Substitutions in a minibinder against a Shinella cupin

A tryptophan on a β-strand is the most distinctive residue of this site, which also includes phenylalanines, isoleucines and several charged side chains. The target is a putative enzyme of the cupin superfamily from an unclassified Shinella, and its sequence here may represent a single domain. The binder is a 64-residue minibinder with four helices.

Target: MSKSSFHRLHQHGDIVKGMQDIGLSFPDLVLEGNPQEKAHIFYDRPLSQATIGIWESESGTLRFDPYPFDELCIIVEGEVSLVDESGQQDAFKAGDLFIIEKQFRGLWVMPRRLRKFFVELKTA

Starting design: MTREEQRALARDLRDAYHARLALLEGGELEAFNRVVRELLAGEADPETEAEARRWREEWEERNQ

In silico complex, binder last:
């Protein structure tokens, strides 16, 4: 554990250990592919309102109904398309930032490996 | 638990952890994923149900 009050974040996870294979965090929501995941958590304190990490997934498609939390996503590799129930859609690629809200219902489409930093917001 | 209750518990657990699965060490990750898989299928035995309740309790304590 670091003794510093500031920390550099690395897009490949912990500088020594990298990212941990975590399997499928939403195994029942996978519609297509086998989007195996890796992640590393940089920040998660009991009293904090946020969890901050790096996350990576192989290609695949999930359907959320609804997405379980508010999240800031910062794409570093690959691309993701969001398609809501009305068919409205957008795509985000490396360098893009977006927020997905807890109420989102629709598809999360990864045509290739996706890696993102994220800030998950805890709500009361 | 009924099958529907098992599935509800599984959904609660996966939503609570998701990327935080990376905080689990050793065999805990494998155990968590097995428990969730069994609950989603409605096939958890009483031992697995108790294990799932322990995970839920730990999550609740951590966020108290």

All structures and effects on binding are computed rather than measured, and may be mistaken. Substitutions are always in the binder. Each variant is made from, and compared with, the current lead, which is initially the starting design.

1. D15P makes the design far less likely to bind, by the model. Binder Asp15, in helix 1, rests against target Pro68, and with proline there the complex has no reliable predicted arrangement. Proline lacks the amide hydrogen needed for helical hydrogen bonding, so it may distort this part of the binder.

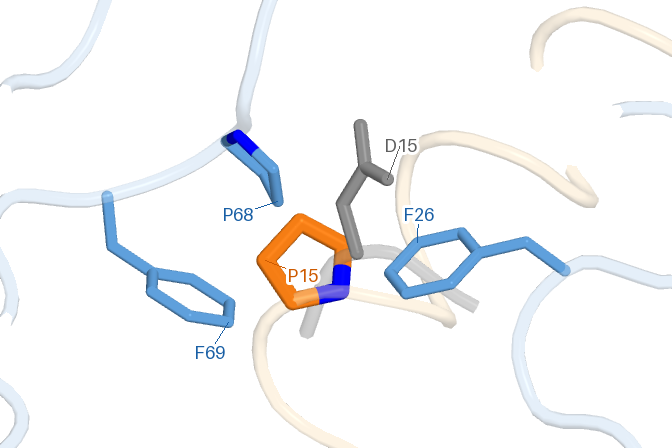
D15P near target Phe26, Pro68 and Phe69, with the old side chain in gray, the new one in orange and target residues in blue. In every panel, a dashed line is a polar contact in that particular model; some don't hold up in repeat predictions, and the text doesn't count them.

2. With R14H, the modelled likelihood of binding falls sharply. Binder Arg14, also in helix 1, lies against target Phe26, Asp28 and Leu29 and forms a salt bridge with Asp28. The variant cannot be placed with confidence. Histidine is shorter and mostly uncharged, and probably cannot supply both the reach and the ion pair.

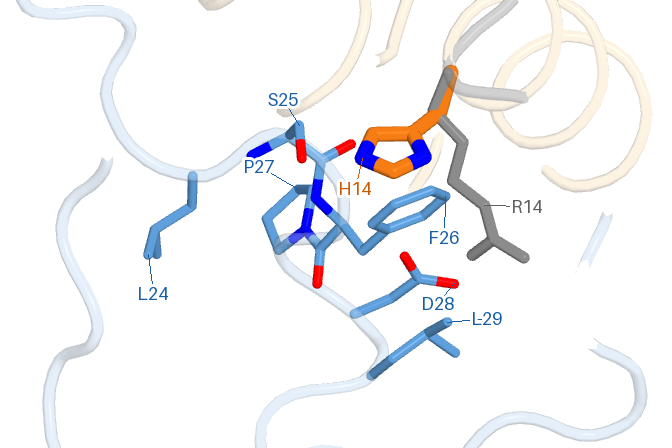
R14H overlaid on the earlier design's pose, near target Phe26, Asp28 and Leu29.

3. Together, A22R, L23A and L40M leave the design much less likely to bind in the model. In the current lead, Ala22 and Leu23 of helix 2 touch target Ala39 and Ile41, respectively, while Leu40 of helix 3 meets target Asp28. No dependable complex emerges. Arginine may crowd the alanine's place, or shortening the leucine may remove useful packing, but the effects cannot be separated.

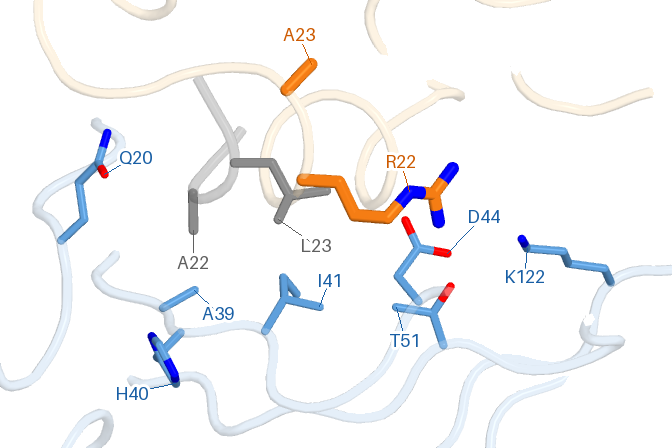
A22R and L23A overlaid on the earlier design's pose, near target Ala39 and Ile41.

4. The model rates a variant with R14E, L29E and N63Q far less likely to bind. Its position on the target is uncertain. Binder Leu29 in helix 3 originally only grazes target Gln20, Asp21 and Ile22, and Asn63 in helix 4 only brushes target Lys122. The charge reversal at position 14, facing target Asp28, is the most obvious suspect, although this variant does not isolate it.

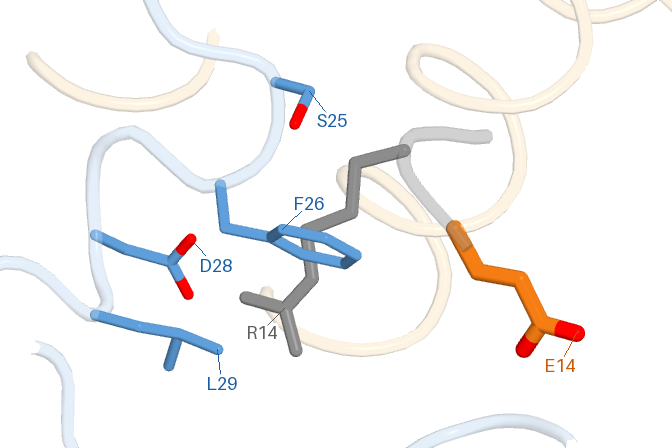
R14E overlaid on the earlier design's pose, near target Ser25, Phe26, Asp28 and Leu29.

5. R14E alone also makes binding far less likely, by the model. Again there is no trustworthy pose. Glutamate would replace the salt bridge to target Asp28 with a pairing of like charges. This substitution is enough to account for the previous result, which therefore says little about positions 29 and 63.

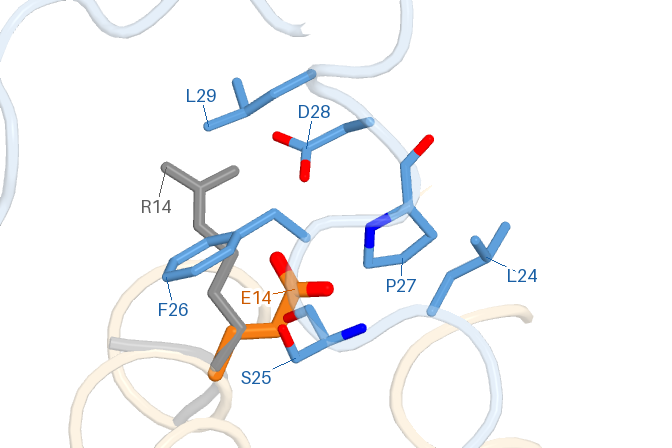
R14E overlaid on the earlier design's pose, beside the target stretch from Leu24 to Leu29.

6. For R14K, the predicted chance of binding is much lower. Lysine keeps the positive charge, yet the binder is not placed reliably. Charge alone thus seems insufficient. Arginine's flat guanidinium group can donate paired hydrogen bonds to a carboxylate and lie against nonpolar groups, which may suit target Asp28, Phe26 and Leu29 better than a single amine does.

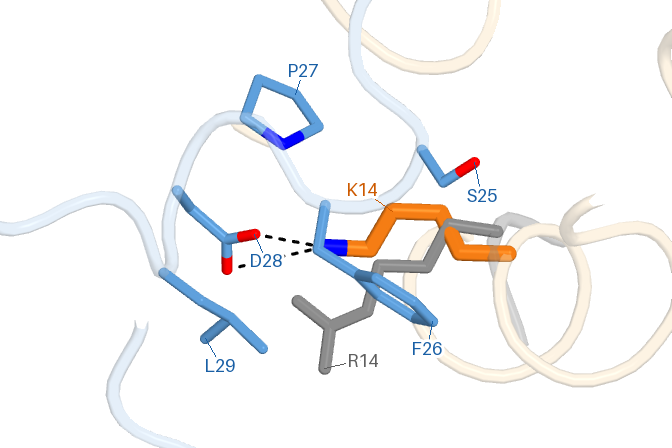
R14K beside target Ser25, Phe26, Pro27, Asp28 and Leu29.

7. Combining R20H, V36K and R62N gives a design that the model finds far less likely to bind. Binder Arg20, in helix 2, forms salt bridges with target Asp44 and Glu120, and both touches and hydrogen-bonds to Thr51. Binder Arg62, in helix 4, also pairs with Asp44, whereas Val36 in helix 3 has no persistent target contact. The variant's pose is unresolved. Removing both partners of Asp44 could be responsible, as could a lysine that disturbs the binder's own fold.

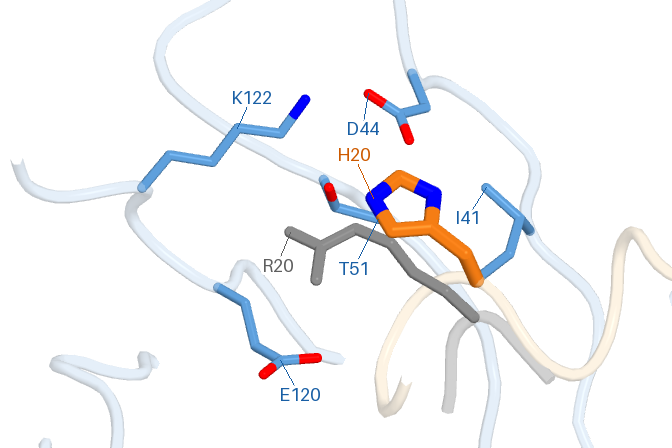
R20H near target Ile41, Asp44, Thr51, Glu120 and Lys122.

8. D15A is less likely to bind, by the model. Alanine still touches target Pro68, but binder Arg14 loses its packing against target Asp28 and Leu29, and binder Leu21 loses contact with target Ser25. Alanine suits a helix well, so the aspartate may contribute indirectly, by helping to position nearby residues.

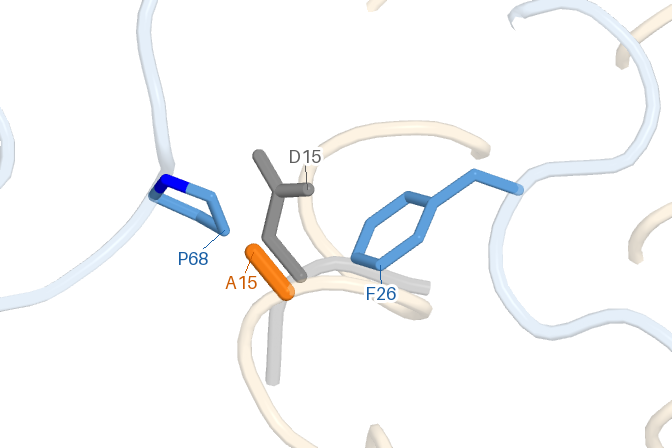
D15A near target Phe26 and Pro68.

9. R14M, L21A and L23S together bring a large drop in the computed likelihood of binding. No convincing complex is found. Methionine cannot form the salt bridge to target Asp28, and the other substitutions shorten the helix 2 leucines that meet target Ile22 and Ser25 (from position 21) and Ile41 (from position 23). The result fits the sensitivity of position 14, but any of the three could contribute.

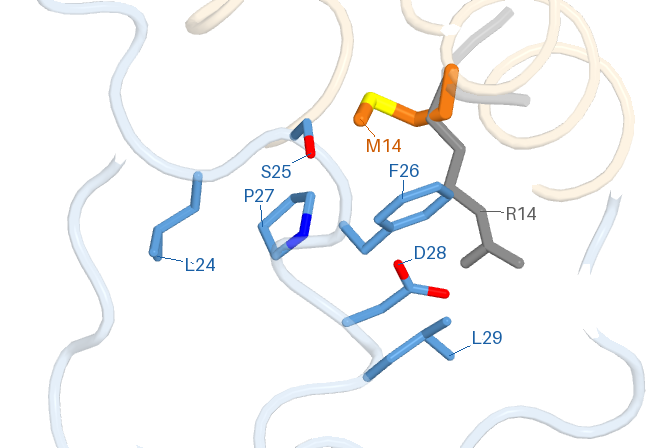
R14M overlaid on the earlier design's pose, near target Phe26, Asp28 and Leu29.

10. A variant carrying A22Q, L29F and R62K is much less likely to bind, according to the model. It has no settled pose. Glutamine adds bulk opposite target Ala39, phenylalanine enlarges a residue at the edge of the interface, and lysine alters a partner of target Asp44. As in variant 3, a larger residue at position 22 accompanies the loss, without being shown to cause it.

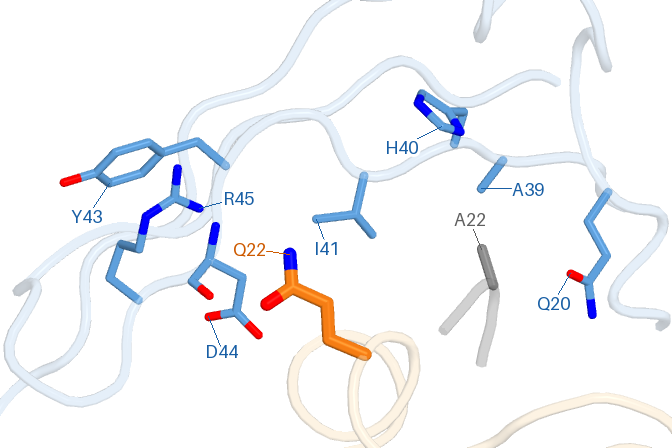
A22Q overlaid on the earlier design's pose, near target Ala39, His40 and Ile41.

11. A19Y makes the design more likely to bind, by the model. Binder Ala19, in helix 2, touches only target Phe118. Tyrosine keeps that contact, extends to target Trp55, Phe69 and Glu71, and hydrogen-bonds to Glu71 and Lys116. Its ring and hydroxyl appear well matched to an aromatic pocket that also holds charged groups. Elsewhere, binder Leu21 gains a backbone hydrogen bond to target Gln20, and binder Arg20 loses its packing against target Thr51. This variant becomes the current lead.

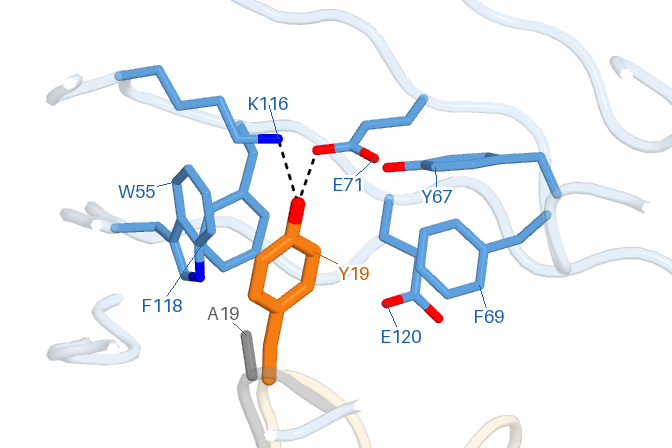
A19Y among target Trp55, Phe69, Glu71, Lys116 and Phe118.

12. With N33Q, the modelled likelihood of binding rises. Binder Asn33, in helix 3, makes only glancing contact with target Ile22, whereas glutamine hydrogen-bonds to that residue's backbone. The extra methylene probably brings the amide within reach. The substitution is carried forward with Tyr19.

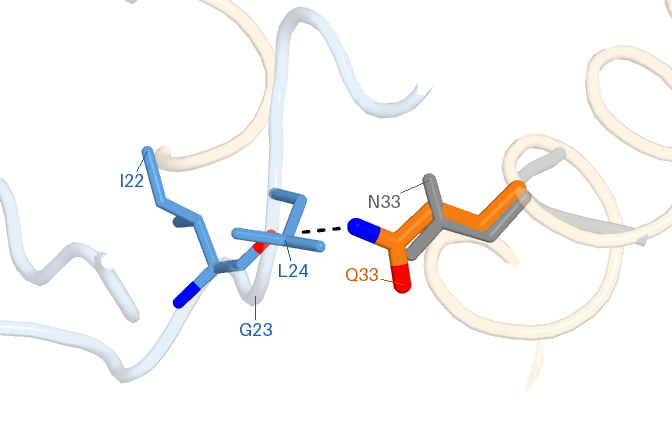
N33Q beside target Ile22, Gly23 and Leu24.

13. The reversion Y19A leaves the design less likely to bind in the model. Alanine retains only target Phe118, giving up the wider aromatic packing and the hydrogen bonds to target Glu71 and Lys116. Binder Arg20 regains its packing against target Thr51, which evidently does not compensate. Tyr19 stays in the current lead.

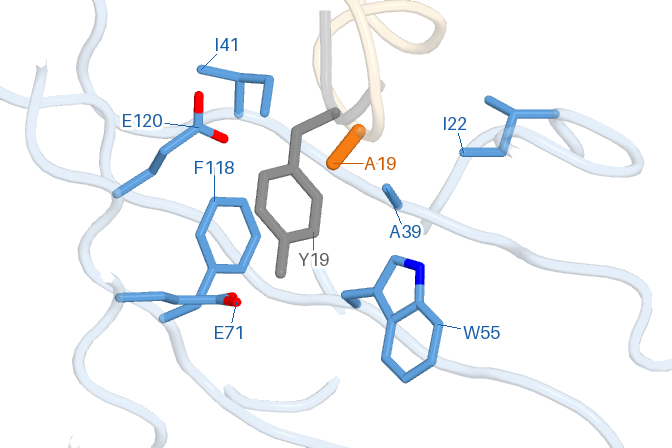
Y19A near target Trp55, Glu71, Phe118 and Glu120.

14. R20H is about as likely to bind as the current lead, by the model. Arginine here touches target Ile41, hydrogen-bonds to Thr51 and forms salt bridges with Asp44 and Glu120. Histidine gives up the salt bridges but lies against Ile41 and Thr51 and hydrogen-bonds to Asp44 and Thr51, apparently an even trade. This casts suspicion on the other substitutions in variant 7, although that design also lacked Tyr19 and Gln33. Arg20 is retained.

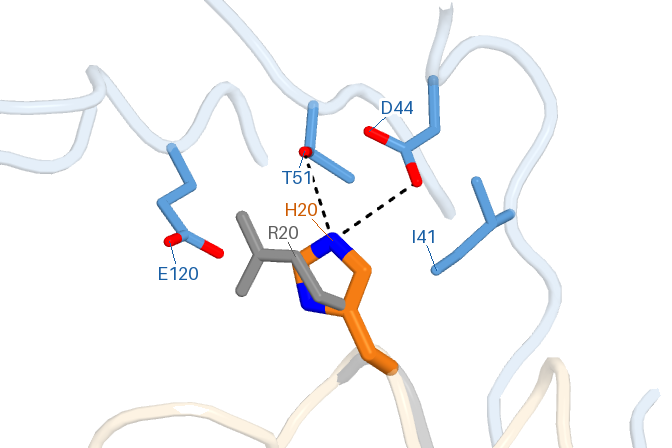
R20H among target Ile41, Asp44, Thr51 and Glu120.

15. The model finds L23Q, E25D and E58R together more likely to bind. Glutamine at position 23 rests against target Ile41, as leucine does. Neither position 25, in a loop, nor position 58, in helix 4, holds a lasting target contact before or after. The contacts do not explain the gain, and no single substitution can be credited. All three enter the current lead.

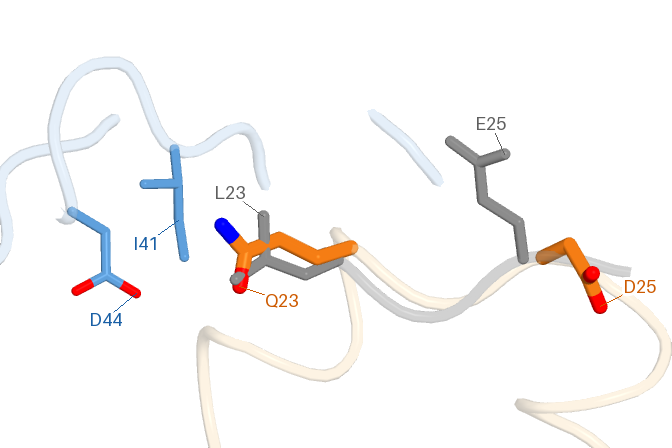
L23Q and E25D, shown with target Ile41 and Asp44.

16. L21F makes predicted binding far less likely. Phenylalanine still meets target Ile22 and Ser25, but the backbone hydrogen bond from binder position 21 to target Gln20 disappears. The larger ring may displace the main chain from the target strand. The starting design also lacks this bond, so its loss may be only one sign of a poorer fit.

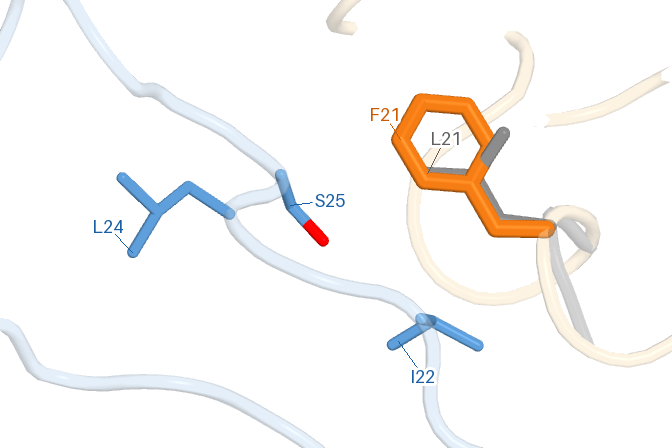
L21F beside target Ile22, Leu24 and Ser25.

17. With Y19A, Q23L and Q33E combined, the design is much less likely to bind, by the model. Position 19 again touches only target Phe118, and Leu23 keeps the contact with target Ile41. Glu33 merely skims target Ile22, Gly23 and Leu24, without the hydrogen bond made by glutamine, perhaps because a carboxylate cannot donate one. Binder Arg62 gains a hydrogen bond to the backbone of target Asp44. The drop exceeds that for Y19A alone in an earlier lead, suggesting an added cost from one or both other substitutions.

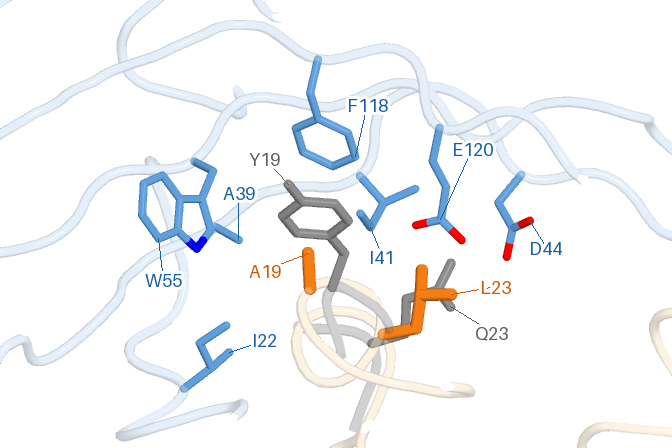
Y19A and Q23L, shown with target Ile41, Trp55, Phe118 and Glu120.

18. Y19W lowers the likelihood of binding in the model. Tryptophan contacts target Trp55, Phe69, Glu71 and Phe118, as tyrosine does, and adds Glu120, but it makes neither hydrogen bond to Glu71 or Lys116. More aromatic bulk therefore seems not to replace a well-placed hydroxyl.

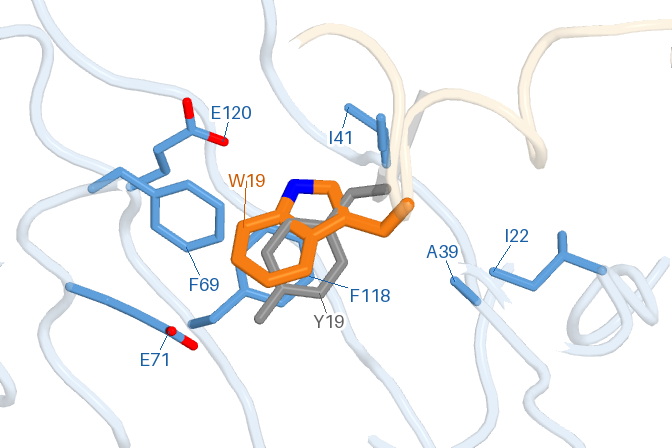
Y19W near target Phe69, Glu71, Phe118 and Glu120.

19. R14S, R20Y and Q64I give a variant far less likely to bind, by the model. No reliable pose is obtained. Serine is short and uncharged where arginine pairs with target Asp28. Tyrosine removes the salt bridges to target Asp44 and Glu120, along with a positive charge close to target Lys122, and the terminal binder Gln64 only brushes target Leu47. Earlier variants make position 14 the likeliest cause, though it is not isolated here.

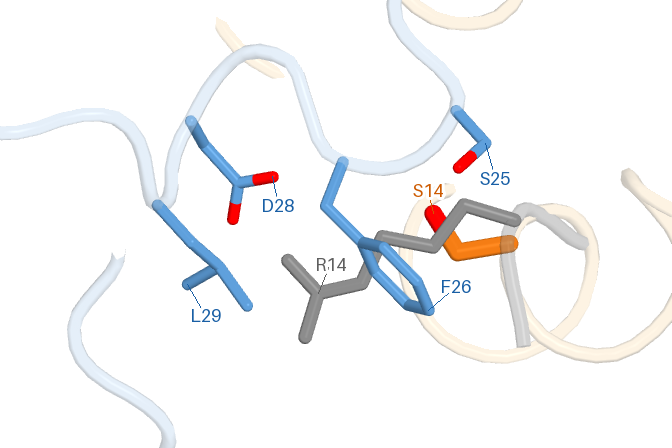
R14S overlaid on the earlier design's pose, near target Ser25, Phe26, Asp28 and Leu29.

The best design overall is variant 15, which carries A19Y, L23Q, E25D, N33Q and E58R. By the model it is far more likely to bind than the starting design, and its interface is predicted with confidence.

Final design: MTREEQRALARDLRDAYHYRLAQLDGGELEAFQRVVRELLAGEADPETEAEARRWRERWEERNQ

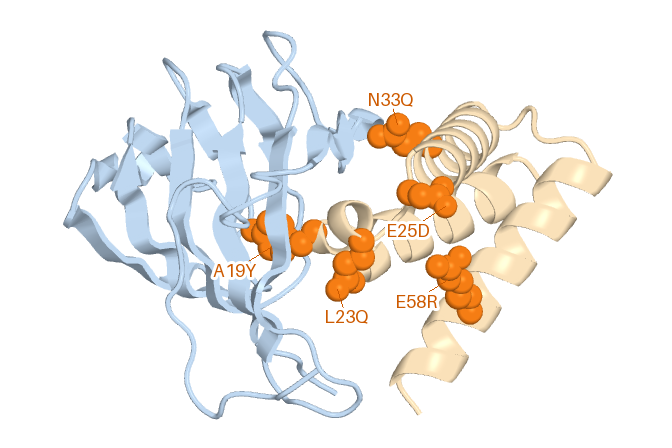
The final complex, with the target in pale blue, the binder in pale orange and side chains that differ from the start as orange spheres.

Against this target, the predictions favor arginine at binder position 14, paired with target Asp28 and lying against Phe26 and Leu29; histidine, glutamate and even lysine are poor replacements. They favor tyrosine at position 19, with its ring among target Trp55, Phe69 and Phe118 and its hydroxyl toward Glu71 and Lys116, over both alanine and tryptophan. Glutamine is preferred to asparagine at position 33, where it reaches the backbone of target Ile22. Position 20 accepts arginine or histidine, both of which make polar contacts with target Asp44 and Thr51.

The predictions also favor keeping binder Asp15 over alanine or, especially, proline, and Leu21 over phenylalanine. Keeping Ala22 small and retaining Arg62 opposite target Asp44 are reasonable precautions, although both were changed only in combinations. Likewise, binder Gln23, Asp25 and Arg58 are favored only as a group.